Engineer: The target is a bacterial DUF4440 domain-containing protein: MHSDTVKQQLIQLEQLLVQPATRLSAELLNRYLADDFYEIGASGRCFGKADVLERQPTEAPPVITQQDFECRVLADGLAQLTYRATIQRADDNSPSYSVRSSLYRFDGEKWQMVFHQGTACNPF

The starting binder is a nanobody, numbered sequentially: EVQLVESGGGLVQPGRSLTLSCAASGFISSAKAVGWYRQAPGKQRELVAAIIFSDIVYADSVKGRFTISRDNAKNSIYLQMNSLRPEDTALYYCAAFDLPPVITYWGQGTQVTVSS

Modelled complex:
Amino acid sequence: MHSDTVKQQLIQLEQLLVQPATRLSAELLNRYLADDFYEIGASGRCFGKADVLERQPTEAPPVITQQDFECRVLADGLAQLTYRATIQRADDNSPSYSVRSSLYRFDGEKWQMVFHQGTACNPF
Amino acid sequence: EVQLVESGGGLVQPGRSLTLSCAASGFISSAKAVGWYRQAPGKQRELVAAIIFSDIVYADSVKGRFTISRDNAKNSIYLQMNSLRPEDTALYYCAAFDLPPVITYWGQGTQVTVSS
Repeated sequence: MHSDTVKQQLIQLEQLLVQPATRLSAELLNRYLADDFYEIGASGRCFGKADVLERQPTEAPPVITQQDFECRVLADGLAQLTYRATIQRADDNSPSYSVRSSLYRFDGEKWQMVFHQGTACNPF
Repeated sequence: EVQLVESGGGLVQPGRSLTLSCAASGFISSAKAVGWYRQAPGKQRELVAAIIFSDIVYADSVKGRFTISRDNAKNSIYLQMNSLRPEDTALYYCAAFDLPPVITYWGQGTQVTVSS
């Protein structure tokens, strides 16, 4: 698989997974998150797939901007996507800034996110 | 900047069919993901069907009965609902996902009521 093609697929999946509509859908989350999915949030909180599936919708979901994507193919069927994120919450006039890392695994049909970590950083 | 307007809802008998339409204002052909969601009284909004890139996803409860499609020339999204059941009764919403920026657009909904 060409690395530029993998990069584009993973950017699109990363962008899909932050959408409020996706977060409302167990079917989409089940399809694109691996069963062993694990996340470390920028605050240090840790989440599993069950935690993501049990999330309640918010009235005013945050606006998330993602930029500076890079992709590394680590092994056949295993890739890492990194990027910078800006999160603007409805109840806060100050955006938060973070660097993000996601690991994706190909299951023979589709890519699934296996791991996500955010790390708080200075504004960029 | 994108507005979505659903139509085609109504009261129908079990076993009948309806086609829902979603007309978009603005350029929806660049949206990488479009979908139909529904919300029954007292329940959370749930996925019915979505077109995600070249992939099509259906809720298990509607597989084989519902078909999602899009017509970029008409700037429209459709849901063909066959073999309707009382449990399909809900307010049906159209959604479109911009990538980038990360924004979900929702319509106001169209009511579907399946009752004898």

Analyst: Every structure and binding effect here is a computer prediction, not a measurement.

Engineer: The binder's Phe97, in CDR3, rests against target Leu16, Gln19 and Ala21. Is predicted binding lower or higher after Phe97Gly?

Analyst: Lower, so the starting design remains the incumbent. The mutant has no reliable bound pose. Glycine probably leaves a gap where the ring covered a largely nonpolar patch.

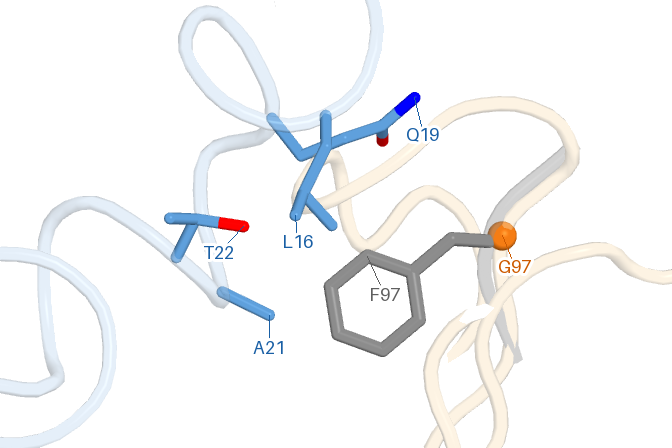
Phe97Gly overlaid on the incumbent's pose, with the old side chain gray, the new residue orange, and target Leu16, Gln19 and Ala21 blue. Throughout, dashed lines are the polar contacts of just the one model drawn; the discussion ignores those that don't recur across predictions.

Engineer: In CDR2, Asp55 forms a salt bridge with target Arg31 and a hydrogen bond with target Tyr32, while Val57 contacts target Leu28. What do Asp55Phe and Val57Ile together do?

Analyst: They greatly weaken predicted binding, and the binder's placement becomes uncertain. Losing the charge pair is a plausible cause, though this mutant cannot separate the two substitutions.

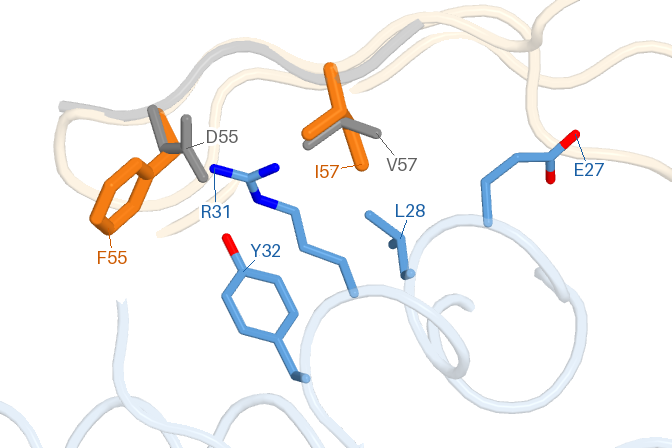
Asp55Phe and Val57Ile overlaid on the incumbent's pose, near target Leu28, Arg31 and Tyr32.

Engineer: What is the net effect of Val57Asp alone, at that contact with target Leu28?

Analyst: A large loss in expected binding, with no trustworthy pose. A carboxylate likely suits neither the target's greasy Leu28 nor its negatively charged Glu27.

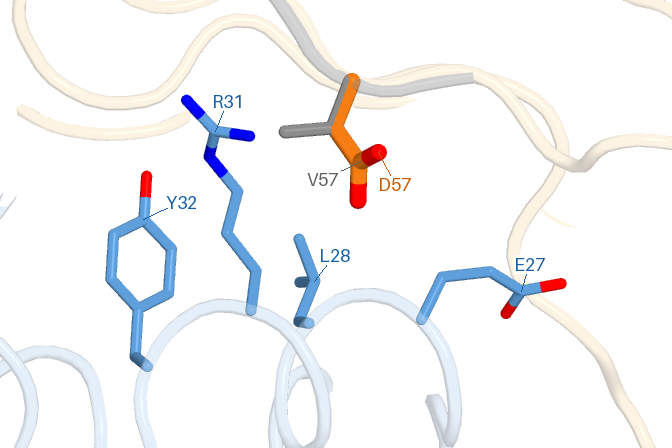
Val57Asp overlaid on the incumbent's pose, near target Glu27 and Leu28.

Engineer: Is predicted binding lost with Val57Tyr, which puts a ring beside target Leu28?

Analyst: Yes, it declines, though less than with aspartate. The pose is again uncertain, but tyrosine may be too bulky for a spot that accommodates valine.

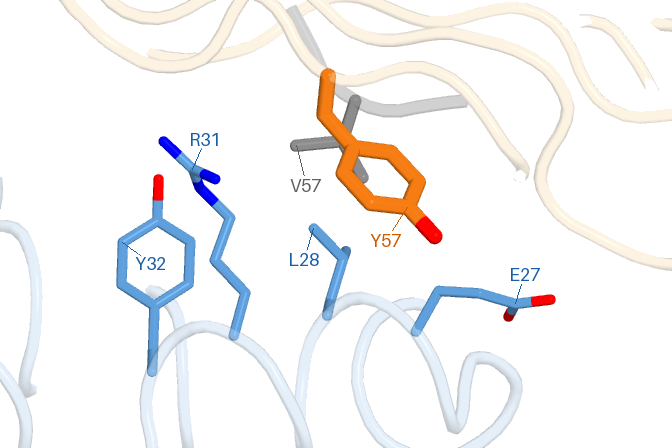
Val57Tyr beside target Glu27, Leu28, Arg31 and Tyr32.

Engineer: Ile52, in CDR2, touches target Leu16, Leu28 and Tyr32. Is modelled binding lower or higher after Ile52Pro?

Analyst: Higher, and this mutant becomes the incumbent. Proline keeps only the Tyr32 contact, and binder Leu47 leaves target Leu28. However, binder Phe53 now reaches target Leu16, and binder Val102 makes a backbone hydrogen bond with target Ile64. A compact, rigid residue may help the loop seat its neighbours.

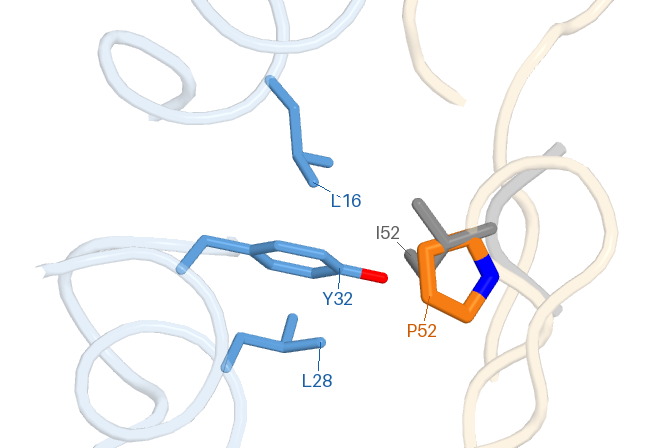
Ile52Pro with target Leu16, Leu28 and Tyr32.

Engineer: With Pro52 in place, what does Asp55Gly do, removing the partner of target Arg31 and Tyr32?

Analyst: It sharply weakens computed binding and leaves no dependable pose. This isolates Asp55, whose salt bridge and hydrogen bond probably anchor CDR2, although glycine could also loosen the loop.

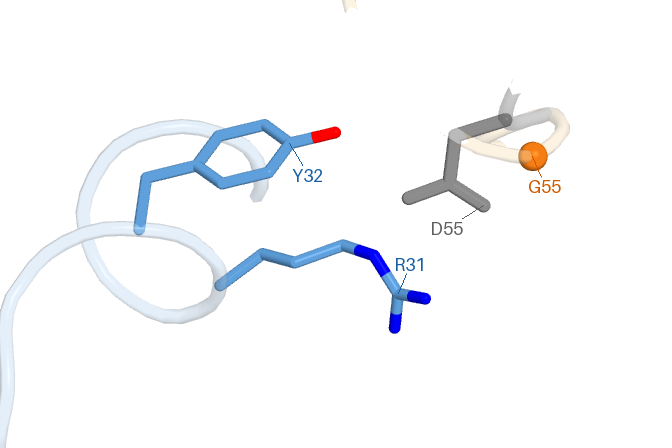
Asp55Gly overlaid on the incumbent's pose, near target Arg31 and Tyr32.

Engineer: Binder Pro52 sits against target Tyr32. What is the net effect of Pro52Leu?

Analyst: A large net loss in predicted binding, with no convincing placement. Leucine gives up proline's backbone constraint and may crowd the site. It is the same size as the original isoleucine, so shape probably matters too.

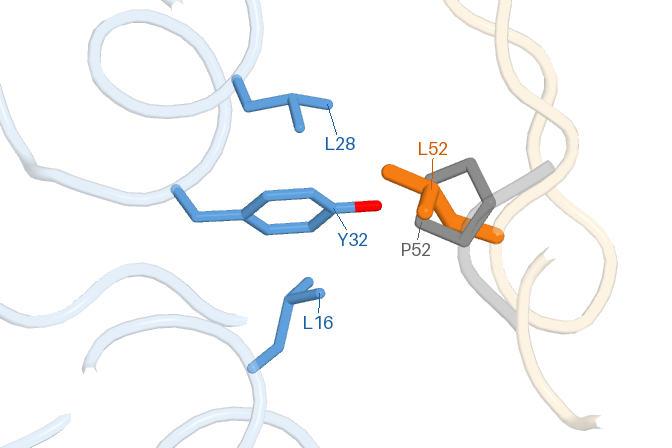
Pro52Leu with target Leu16, Leu28 and Tyr32.

Engineer: Is expected binding lost with Pro52Phe, which offers target Tyr32 an aromatic neighbour?

Analyst: Yes, it falls steeply, and no clear pose emerges. The surroundings are hydrophobic, but they seem to lack room for so large a ring.

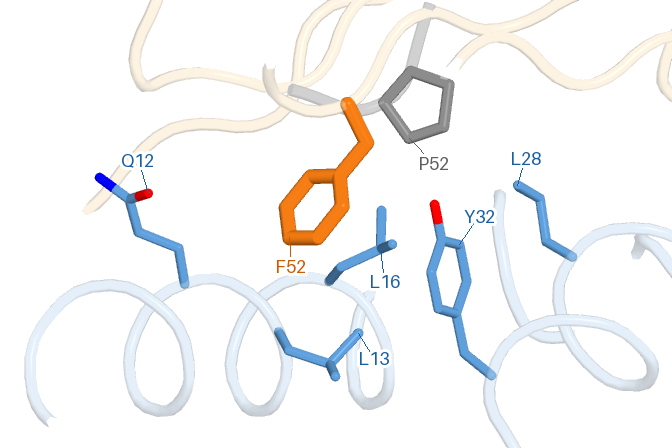
Pro52Phe among target Leu13, Leu16, Leu28 and Tyr32.

Engineer: The binder's Lys32, in CDR1, only grazes target Gln12. Is predicted binding lower or higher after Lys32Gln?

Analyst: Lower. Glutamine makes no lasting contact, and binder Val102 loses its contacts with target Val18, Gln19 and Ile64. Lysine may therefore help indirectly, by supporting the position of CDR3.

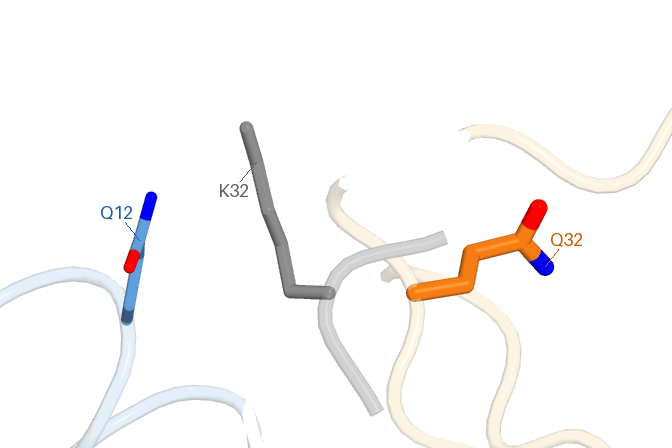
Lys32Gln near target Gln12.

Engineer: Phe53, in CDR2, covers target Gln12, Leu13 and Leu16. What does Phe53Met do?

Analyst: Nothing notable; modelled binding holds steady and the incumbent stays. Methionine touches target Gln12, Leu13 and Tyr32. Binder Pro52 picks up target Leu16, while binder Asp55 packs less against target Arg31. A long hydrophobic side chain can apparently stand in for the ring.

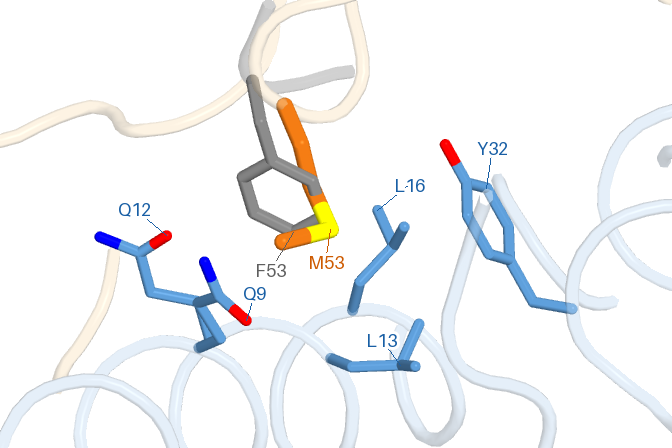
Phe53Met with target Gln12, Leu13, Leu16 and Tyr32.

Engineer: In CDR1, Ala31 has no stable contact and Ala33 just brushes target Leu16. What is the net effect of Ala31Tyr with Ala33Val?

Analyst: A net gain in predicted binding, and both carry forward. Val33 presses on target Leu16, while Tyr31 finds no steady partner. Binder Leu99 and Pro100 gain target Gln19 and Gln15 respectively, though Val102's bond to target Ile64 and Trp106's contact with target Leu24 disappear. Valine plausibly fills a small hydrophobic gap, but neither substitution is tested alone.

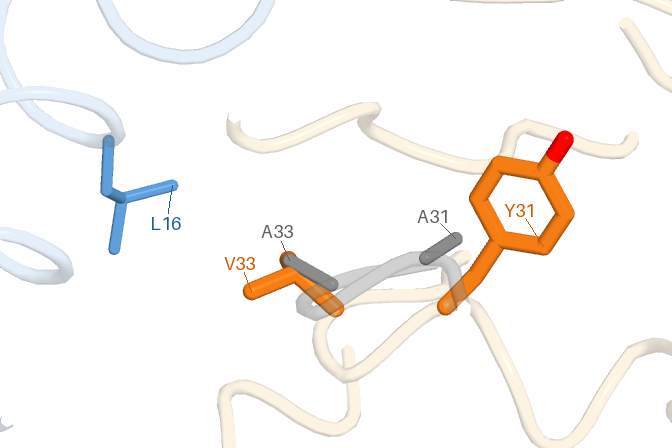
Ala31Tyr and Ala33Val, shown with target Leu16.

Engineer: Pro101, in CDR3, lightly touches target Gln19. Is computed binding lower or higher after Pro101Arg?

Analyst: Higher, giving a new incumbent. Arginine merely skims target Ile64, so its own contacts don't explain the gain. Binder Lys32, Arg45 and Phe53 now meet target Gln12, Leu24 and Tyr32 respectively, while the contacts just gained by Leu99 and Pro100 lapse. Replacing proline may let the binder settle differently.

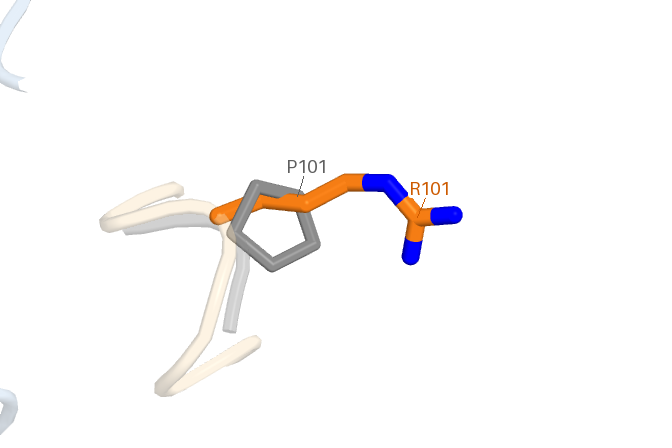
Pro101Arg, with no target residue close enough to draw.

Engineer: Binder Pro52 now contacts target Leu28 and Tyr32, and Leu99 in CDR3 lies along target Gln12, Gln15 and Leu16. What do Pro52Ala and Leu99Pro do?

Analyst: They severely weaken predicted binding. Ala52 retains only Tyr32 and Pro99 only Gln15, and the recent contacts of binder Lys32, Arg45 and Phe53 vanish. Thinner packing or altered loop shapes could be responsible, and either substitution may dominate.

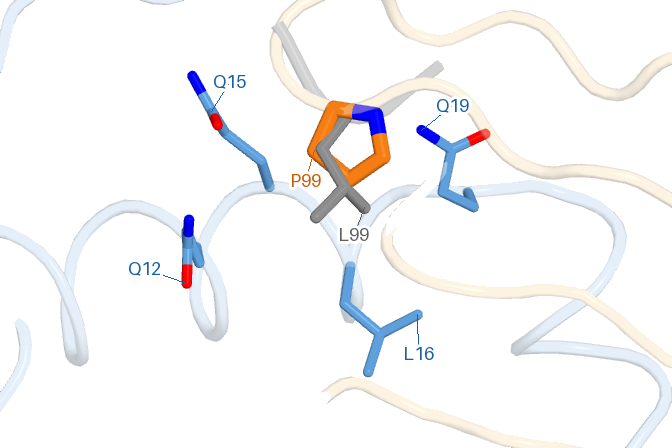
Leu99Pro with target Gln12, Gln15, Leu16 and Gln19.

Engineer: Binder Phe97 still covers target Leu16, Gln19 and Ala21. What is the net effect of Phe97Met?

Analyst: Essentially none on expected binding, so phenylalanine stays. Methionine holds the same partners, while binder Val57 gains target Glu27 and binder Leu99 gains target Gln19. Set beside the glycine mutant, this suggests that hydrophobic bulk matters more than aromaticity.

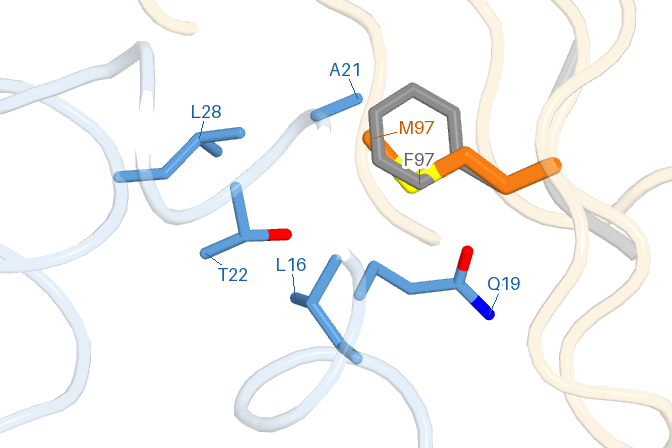
Phe97Met with target Leu16, Gln19 and Ala21.

Engineer: Binder Phe53 now spans target Gln12, Leu13, Leu16 and Tyr32. Is predicted binding lost with Phe53Asn?

Analyst: Yes, it declines. Asparagine scarcely reaches Gln12, and the same gains at binder Val57 and Leu99 don't compensate. Unlike methionine, it is probably too short and polar to cover the target's leucines.

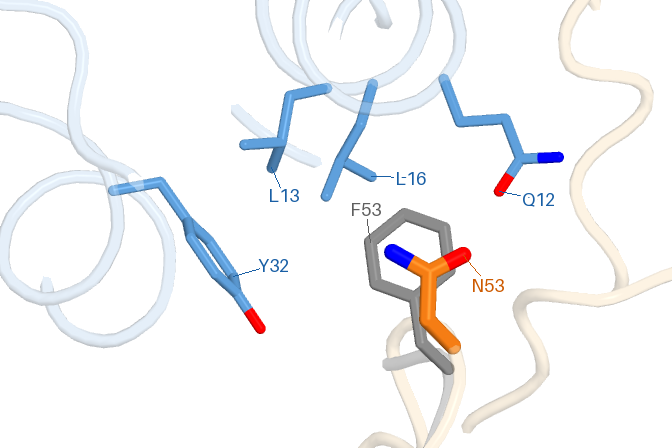
Phe53Asn with target Gln12, Leu13, Leu16 and Tyr32.

Engineer: Thr104, in CDR3, hydrogen-bonds to target Gln19 and touches target Ala21, while binder Pro52 meets target Leu28 and Tyr32. Is modelled binding lower or higher after Pro52Asn with Thr104Ala?

Analyst: Lower. Asn52 hydrogen-bonds to Tyr32 but gives up proline's packing, and Ala104 only brushes threonine's partners. Binder Phe53 also loses target Leu13, among other shifts. Both the lost nonpolar packing and the missing hydroxyl could contribute.

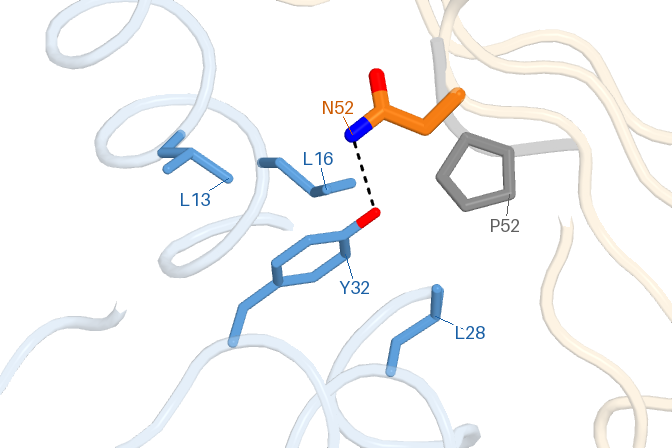
Pro52Asn among target Leu13, Leu16, Leu28 and Tyr32.

Engineer: Ala59, in CDR2, is just within reach of target Glu27. What does Ala59His do?

Analyst: Nothing notable; predicted binding holds steady, and alanine stays. Histidine and binder Val57 both lean on Glu27, but binder Leu47 leaves it and binder Trp106 leaves target Leu24. The gains and losses may simply cancel.

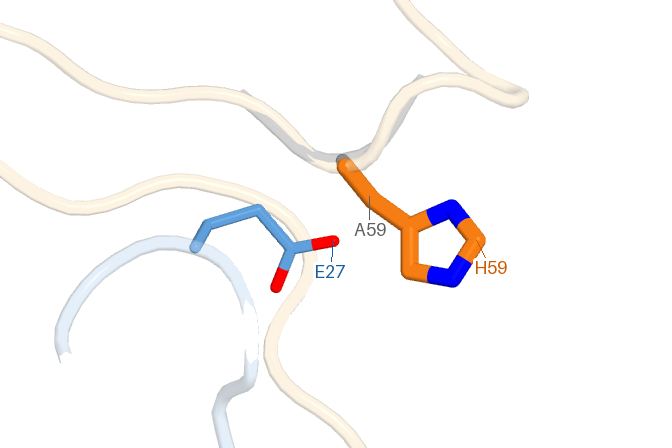
Ala59His beside target Glu27.

Engineer: Binder Val33 rests on target Leu16. What is the net effect of Val33Trp?

Analyst: A large loss in computed binding. Tryptophan reaches target Leu16 and Leu28, but binder Pro52 loses Leu28, and framework Arg45 and Leu47 lose target Leu24 and Glu27 respectively. Despite gains at binder Val57 and Leu99, the indole probably overfills a space that suits valine.

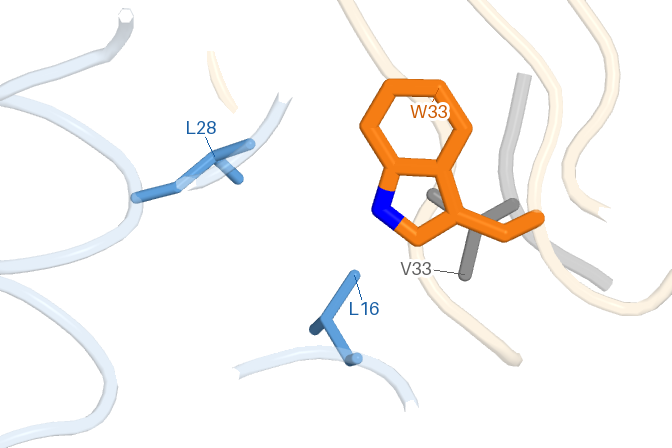
Val33Trp with target Leu16 and Leu28.

Engineer: Val102, in CDR3, contacts target Val18 and Gln19, and binder Phe53 covers target Gln12, Leu13, Leu16 and Tyr32. Is predicted binding lost with Phe53Ile plus Val102Phe?

Analyst: Yes, it declines. Phe102 adds target Pro20, Val63 and Ile64, but Ile53 keeps only Gln12 and Leu13. Binder Asp98 and Ile103 lose their backbone hydrogen bonds to target Gln19, and binder Asp55 nears the like-charged target Glu109. These costs may outweigh the added packing, though neither substitution can be singled out.

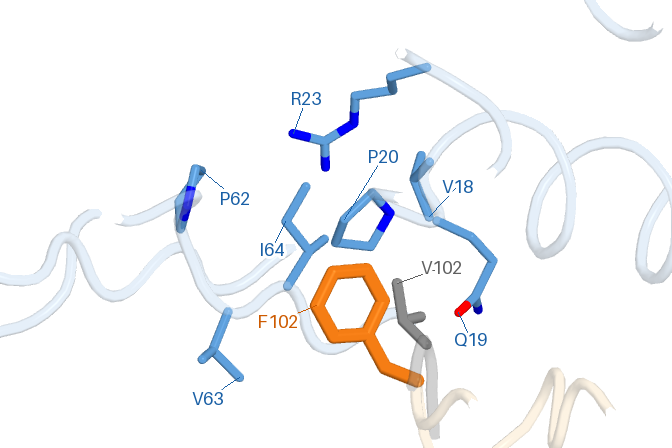
Val102Phe with target Val18, Gln19, Pro20, Val63 and Ile64.

Engineer: Which design ranks best overall?

Analyst: The incumbent carrying Ala31Tyr, Ala33Val, Ile52Pro and Pro101Arg. It has a confidently modelled interface and is predicted to bind far better than the start: EVQLVESGGGLVQPGRSLTLSCAASGFISSYKVVGWYRQAPGKQRELVAAIPFSDIVYADSVKGRFTISRDNAKNSIYLQMNSLRPEDTALYYCAAFDLPRVITYWGQGTQVTVSS

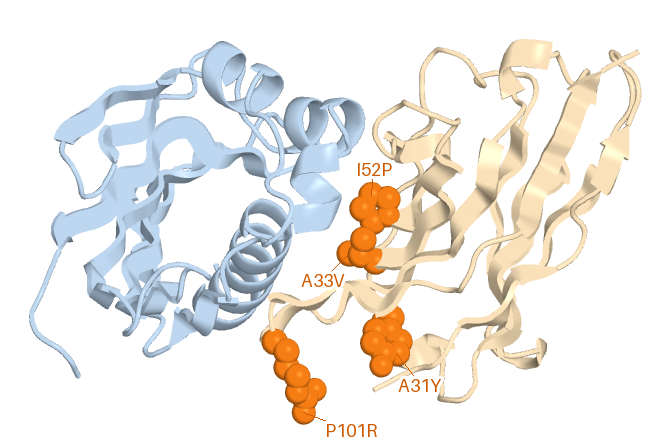
The final complex, with the target pale blue, the binder pale orange, and side chains that differ from the start as orange spheres.

Engineer: What does this target want from a binder?

Analyst: The predictions favor well-fitted hydrophobic cover over the target's helical Leu13, Leu16, Leu28 and Tyr32. On the binder, that means phenylalanine or methionine at 53 and 97, compact proline at 52, and a modest side chain such as valine at 33 and 57, with Leu99 alongside. Framework Tyr37 and Trp106 extend the cover to target Ala21 and Leu24.

They also favor keeping the polar anchors: binder Asp55 paired with target Arg31, and hydrogen bonds to target Gln19 from binder Thr104 and the CDR3 backbone. Binder Lys32 and Arg101 are preferred to the alternatives tried, perhaps for indirect reasons.

The changes to avoid are glycine at binder position 55 or 97, a short polar residue at 53, an acid or a large ring at 57, leucine or phenylalanine at 52, and tryptophan at 33. A side chain that touches more of the target can still lower predicted binding when its neighbours lose their own contacts.